# Nanobody variants against a decapod anti-lipopolysaccharide factor

Target, an anti-lipopolysaccharide factor from Decapoda: MMKAWVLMSVGVMIMMMVSPPDPCNAQGTEALITFIIDKLSGLWDHDEVSFMGHICRFSHSPSFYRWELYYKGKMWCPGWAPFSGNSKTKSRAGAIEHATRDFVKKALENKLITEEEASAWVSN

Starting binder, a nanobody (VHH): QWQLVESGGGLVQAGGSLRLSCTASGFTVGDHVTGWYRQTAGNEREWVAFINTLGTTLYADSVKGRFTISRDNAKNTVYLQMNSLKPEDTAVYYCATHDYDNPDSTDGYGYWGQGTPVTVSS

Computed backbone of the complex, before any changes:
């Protein structure tokens, strides 16, 4: 009969504090995106904003689906980004916020902007 | 009418090179963001590279260091130089440009080429 190895009872379990994860973790990135959205919300001039030195635009359209009114929002930056931010919300204010958030997420994900650049922009 | 025409696809051995061309007619390609995409059977189109009006280029991680996008405004053409080709690069390659005057477009792409097939054999 094979005896089980006694698990070495390391009488002292010194848990070395592991350095925090990469500062680009999902929670840090979401916080940065929220700061960007907050700053942009105060910078929109009608349907236009300057974001990190680029002119970006917003449009929305009301839409009906299954007899419910919702708003489709779109943010795009002509000549700069190959994508747009898109949203579908119950309010116009939500349409711009979610479209902006979608755009910023795509810009970070596709490395059109870096977290360092975006952090610097937010701090100005 | 505004059109994009891809060319330069074909069969090539692994490790080889191809240069794809995307020639625009009816509009100036340098006034728009232009991208290359690829698609294998049964999958969604995958972004490969883009070039914007400022000349900024970005690449998907899977092709970075091997592929180069460039633009020749005199020829109204965008190129994709594909080096060190691998069998997983086998796909139909498409170019597309943005139409920022159409806010109803889903991703801002208003014009797509017909695609040019690329096969990389082992």

The site centres on a largely nonpolar target loop running from Cys77 to Ser84. Neighbouring strands supply His54, Arg57, Lys74, Trp76 and Asn86, while Asn110 lies in a helix and Leu112 in another loop. Numbering is sequential along each chain and follows no antibody scheme.

All structures and outcomes here are computed predictions, and none has been measured in an experiment. Each variant is made from, and compared with, the best design so far, called the incumbent.

## His98Glu and Tyr100Pro

What happens when the binder's CDR3 takes both His98Glu and Tyr100Pro?

Result: Predicted binding is greatly improved, and this variant becomes the incumbent. The starting binder cannot be placed reliably on the target. Now its Glu98 rests against target Pro78 and hydrogen-bonds to the Gly79 backbone. Binder Pro100 also meets Pro78 and makes backbone hydrogen bonds with target Arg57 and Trp76. Proline may stiffen CDR3 in a suitable shape, but neither mutation can be credited separately.

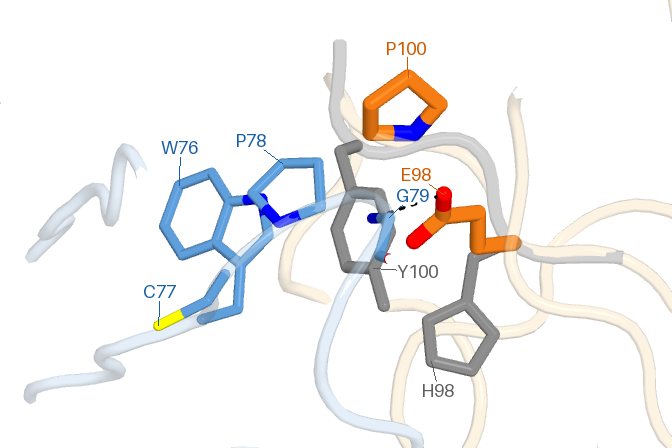
His98Glu and Tyr100Pro by target Trp76 to Gly79, with the old binder overlaid on the new pose (old side chains gray, new orange, target blue). Throughout, dashed lines are the polar contacts of just the one model drawn; a bond that most other predictions lack is treated as absent in the text.

## Asn52Ile

How does Asn52Ile, in CDR2, fare?

Result: The variant is far less likely to bind, by the model, so Asn52 stays. The asparagine lies against target Trp80 and hydrogen-bonds to its backbone; with isoleucine, no dependable binding arrangement emerges. Isoleucine's side chain cannot form that bond, which plausibly explains the loss.

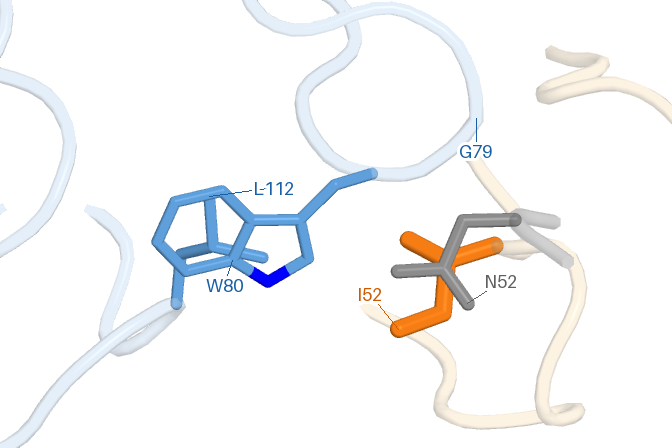
Asn52Ile with target Gly79, Trp80 and Leu112.

## Asp107Val

What comes of removing a CDR3 charge with Asp107Val?

Result: Predicted binding is essentially unchanged, and the incumbent stands. Aspartate only grazes target Pro82 and Phe83, and valine only grazes Pro82. Neither seems engaged enough for its chemistry to matter much.

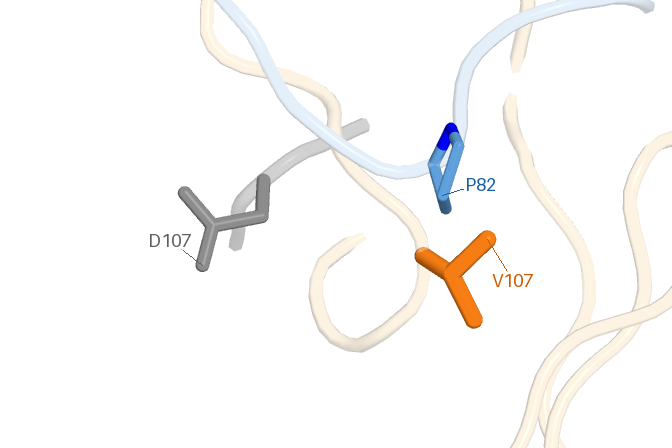
Asp107Val near target Pro82, with the old binder overlaid on the new pose.

## Tyr109Met

What does Tyr109Met do in CDR3?

Result: It is expected to enhance affinity and is carried forward. Both tyrosine and methionine sit against target Pro82, so the contacts do not explain the gain. A flexible, nonpolar chain may simply fit more easily than a rigid ring.

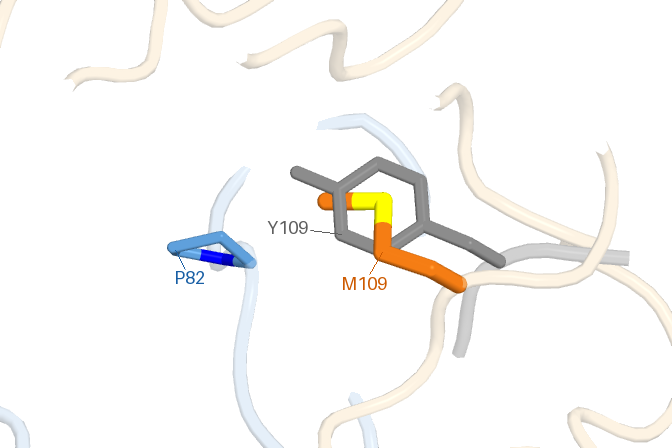
Tyr109Met beside target Pro82.

## Gly108Tyr

How does the binder respond to Gly108Tyr, next door in CDR3?

Result: This variant comes out ahead in the prediction and is the new incumbent. Glycine merely brushes target Ser84, whereas tyrosine lies against Trp76, Pro82 and Phe83. Target Lys74 also gains contact with binder Pro103 and a hydrogen bond from binder Ser105. In exchange, binder Leu58 and Met109 ease away from target Leu112 and Pro82, respectively. Covering a patch of nonpolar rings with an aromatic side chain probably outweighs those losses.

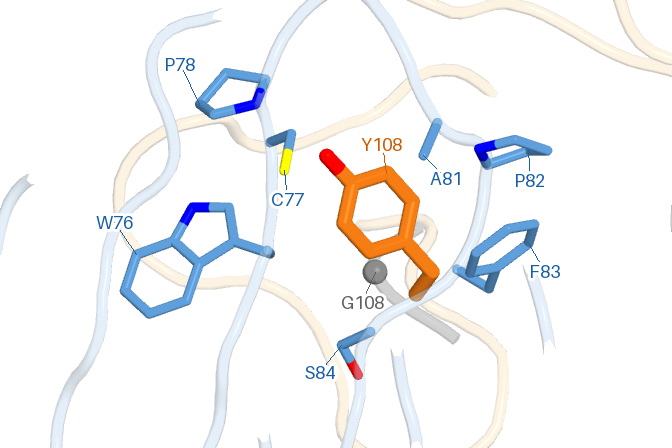
Gly108Tyr among target residues including Trp76, Pro82, Phe83 and Ser84.

## Ser105Tyr

What is the effect of Ser105Tyr, also in CDR3?

Result: It is predicted to be tolerated, without benefit, and is not kept. Serine hydrogen-bonds to target Lys74 and has a backbone hydrogen bond with Asn86; tyrosine has just a backbone bond with Lys74. Binder Leu58 shifts from target Asn110 to Leu112, and binder Met109 returns to target Pro82. These gains and losses may roughly cancel.

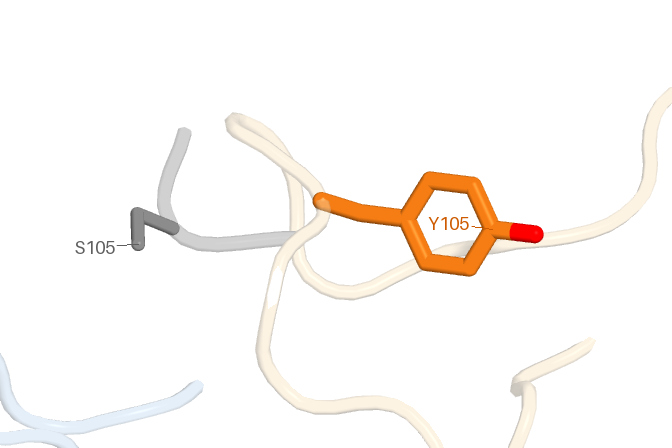
Ser105Tyr, with the old binder overlaid on the new pose and no target residue near enough to draw.

## Leu58Gln

What follows when Leu58Gln makes a CDR2 position polar?

Result: Predicted binding stays about level, and the incumbent keeps Leu58. Leucine leans on target Pro82 and Asn110, while glutamine hydrogen-bonds to the Asn110 backbone. Binder Tyr108 and Met109 also settle against target Ser84 and Pro82, respectively. The new interactions appear to compensate for the lost leucine contacts.

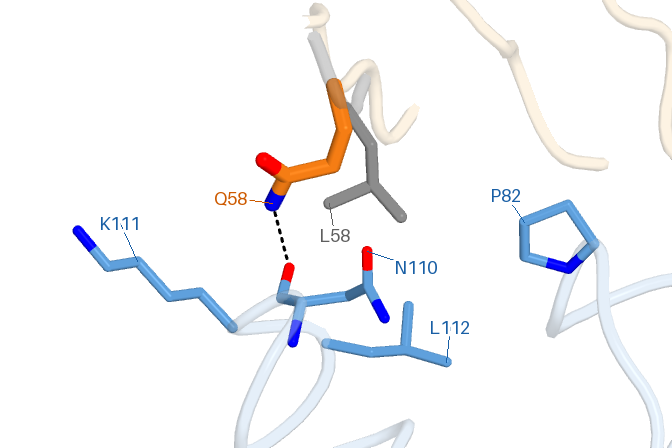
Leu58Gln with target Pro82, Asn110, Lys111 and Leu112.

## Thr53Gln

How does Thr53Gln, in CDR2, compare with the incumbent?

Result: The two come out about even in the prediction, so Thr53 remains. Both residues sit against target Gly79 and bond to it backbone to backbone. Glutamine gives up threonine's additional hydrogen bond to Gly79, and binder Ser105 loses its bond to target Lys74. This suggests that neither lost bond is essential.

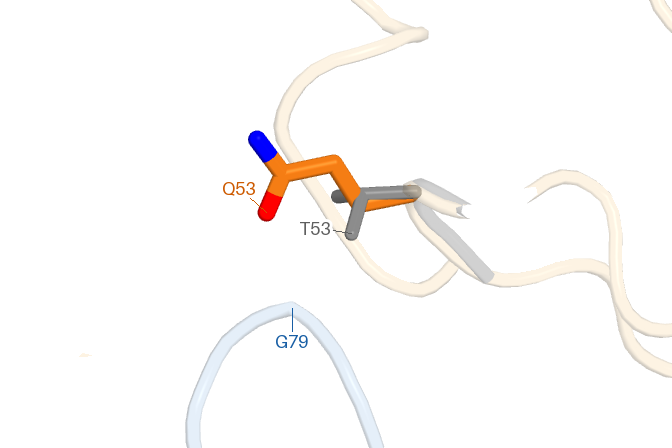
Thr53Gln beside target Gly79.

## Leu58Val and Ser105Tyr

What happens when Leu58Val in CDR2 accompanies Ser105Tyr in CDR3?

Result: The pair is expected to reduce affinity and is dropped. Valine only skims target Asn110, losing leucine's close fit there and at Pro82. Binder Tyr105 again replaces serine's bonds with a backbone bond to target Lys74. Binder Asp104 gains a backbone bond with Lys74 too, and binder Met109 regains Pro82. Since Ser105Tyr alone is neutral, the cost probably comes from the short valine or from the combination.

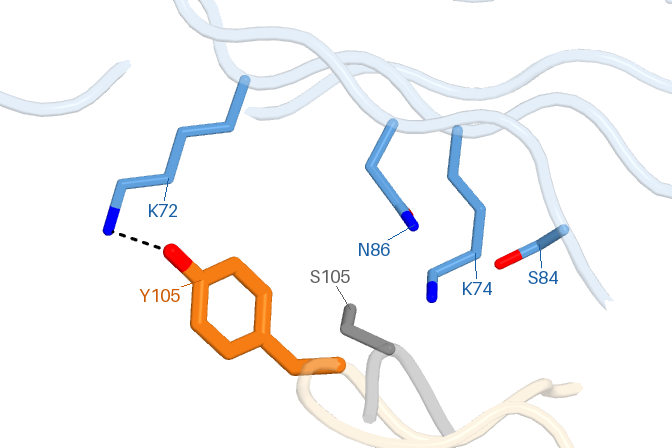
Ser105Tyr with target Lys72, Lys74, Ser84 and Asn86.

## Tyr108Pro and Met109Gly

How does CDR3 fare with Tyr108Pro and Met109Gly together?

Result: Predicted binding is sharply reduced, and the incumbent stays. Tyrosine's contacts with target Trp76, Pro82 and Phe83 disappear, as does methionine's light touch on Pro82, and neither replacement engages the target consistently. Binder Pro103 and Ser105 also lose hydrogen bonds to target Lys74. Uncovering the nonpolar patch is a likely cause, although either mutation could also reshape the loop.

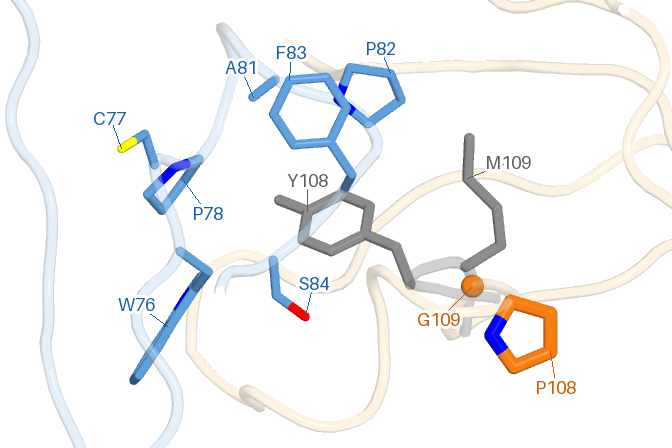
Tyr108Pro and Met109Gly with target residues including Trp76, Pro82 and Phe83.

## Ser105Glu

What does a negative charge from Ser105Glu do in CDR3?

Result: Expected affinity hardly moves, and serine is retained. Glutamate keeps the backbone bond with target Asn86 and trades the hydrogen bond to Lys74 for a salt bridge with Lys72. Binder Leu58 also picks up target Leu112. The salt bridge may only repay the lost bond and the cost of drawing charged groups out of water.

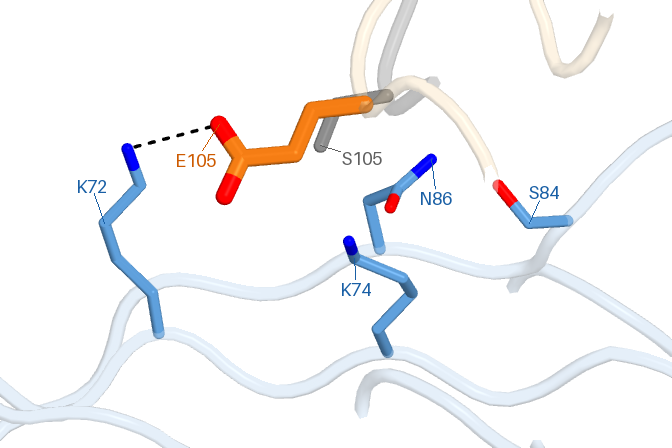
Ser105Glu with target Lys72, Lys74, Ser84 and Asn86.

## Asn52His and Pro103Met

What results from pairing Asn52His in CDR2 with Pro103Met in CDR3?

Result: The combination is predicted to be severely damaging and is set aside. In the incumbent, Asn52 holds target Trp80, while binder Pro103 lies against target Lys74 and Trp76, with a backbone bond to Lys74. The variant has no reliable placement on the target. The resemblance to Asn52Ile suggests that position 52 is sensitive, but Pro103Met may contribute as well.

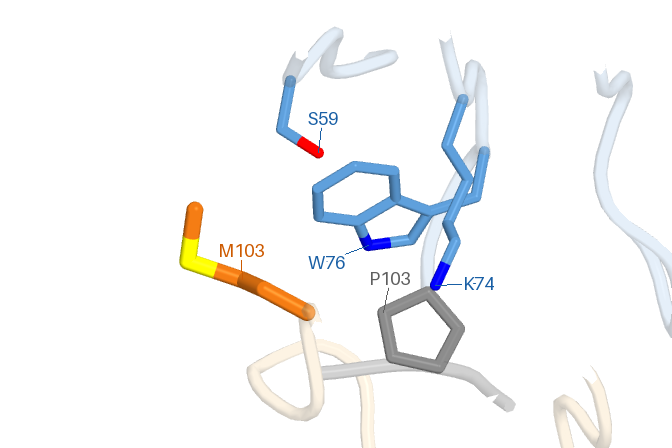
Pro103Met near target Ser59, Lys74 and Trp76, with the variant overlaid on the earlier design's pose.

## Tyr108Trp

How does the larger ring of Tyr108Trp perform in CDR3?

Result: It comes out behind in the prediction, so tyrosine stays. Tryptophan still contacts target Pro82 and Phe83 and adds a hydrogen bond to the Pro82 backbone, but it loses Trp76. Binder Pro100 loses its backbone bond with target Arg57, and binder Ser105 swaps its bond to target Lys74 for a backbone one. Binder Lys64 also approaches the like-charged target Lys111. The bulkier ring may be nudging the whole binder out of position.

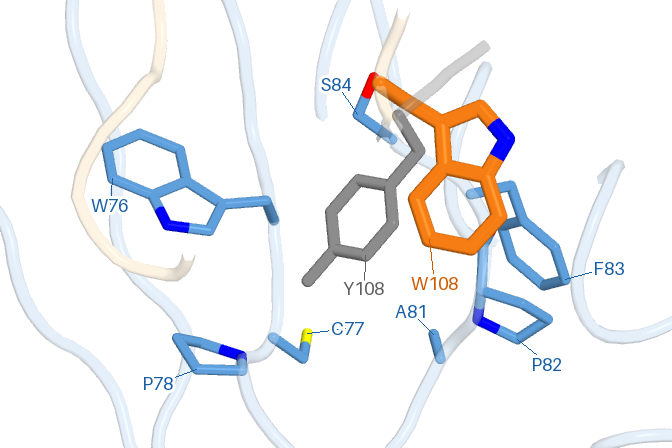
Tyr108Trp among target residues including Trp76, Pro82 and Phe83.

## Glu98Asp

What happens when Glu98Asp shortens an acidic CDR3 side chain?

Result: Predicted binding is reduced, and Glu98 is kept. Aspartate preserves the hydrogen bond to the target Gly79 backbone but no longer rests on Pro78. Binder Ser105 loses its bond to target Lys74, while binder Leu58, Tyr108 and Met109 gain contacts with target Leu112, Ser84 and Pro82, respectively. With the charge unchanged, glutamate's extra reach seems to matter.

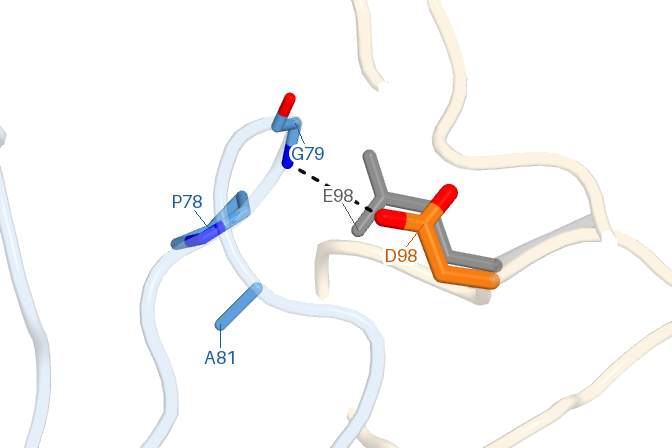
Glu98Asp with target Pro78, Gly79 and Ala81.

## Leu54Val and Glu98Gln

How do Leu54Val in CDR2 and Glu98Gln in CDR3 act together?

Result: By the model, this variant is much less likely to bind, and neither mutation is adopted. Valine loses leucine's faint contact with target His54. Glutamine hydrogen-bonds to the backbones of target Gly79 and Ala81 but, like aspartate, leaves Pro78. The bonds from binder Pro100 to target Arg57 and from binder Ser105 to target Lys74 also go. Losing glutamate's charge or fit is a plausible cause, though Leu54Val may share responsibility.

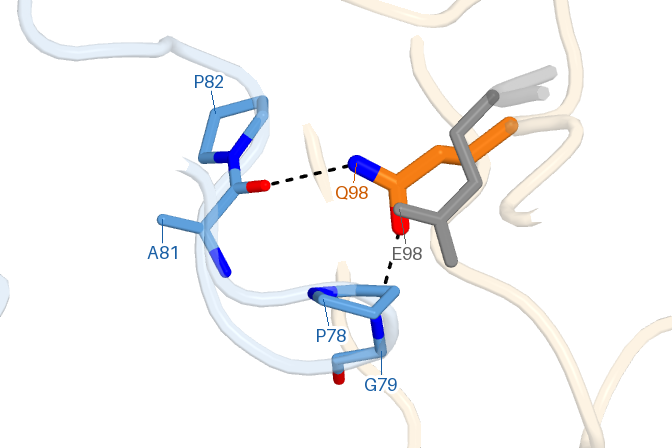
Glu98Gln with target Pro78, Gly79, Ala81 and Pro82.

## The final design

The best design overall carries His98Glu, Tyr100Pro, Gly108Tyr and Tyr109Met, and its predicted binding is far better than that of the start.

Final sequence: QWQLVESGGGLVQAGGSLRLSCTASGFTVGDHVTGWYRQTAGNEREWVAFINTLGTTLYADSVKGRFTISRDNAKNTVYLQMNSLKPEDTAVYYCATEDPDNPDSTDYMGYWGQGTPVTVSS

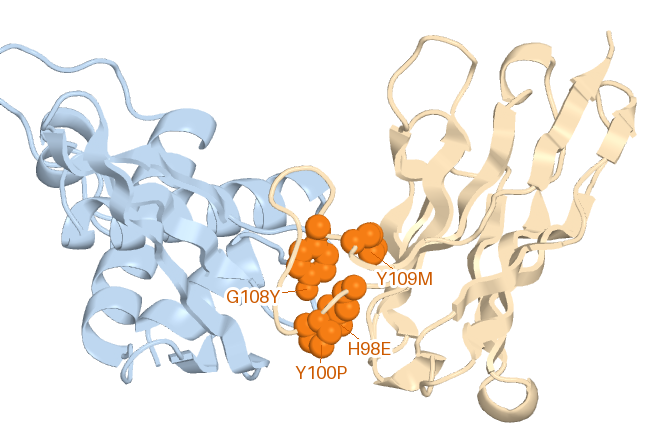
The whole final complex, with the target pale blue, the binder pale orange and side chains that differ from the start as orange spheres.

## What does this target want from a binder?

The predictions favor a binder that surrounds the target's Pro78 to Phe83 stretch, covering its rings and hydrogen-bonding to its backbone. In CDR3, that means glutamate at 98, long enough to span target Pro78 and Gly79, together with proline at 100. It also means tyrosine at 108, across target Trp76, Pro82 and Phe83, with methionine preferred to tyrosine at 109. In CDR2, the small amide of Asn52 suits target Trp80.

Binder Val33 and Phe50 add nonpolar contact with the same loop, and binder Asp101 forms a salt bridge with target Arg57, though none of these is varied. Binder Pro103 covers target Lys74 and Trp76 but is never changed alone.

Binder positions 53, 105 and 107 tolerate the single mutations tried, without predicted gain, and 58 accepts leucine or glutamine. The predictions disfavor isoleucine at 52, the shorter aspartate at 98, and either glycine or tryptophan at 108. They also argue against the pairs Leu58Val with Ser105Tyr, Tyr108Pro with Met109Gly, Asn52His with Pro103Met, and Leu54Val with Glu98Gln. Overall, they favor a close fit around the central loop over additional polar bonds at its edges.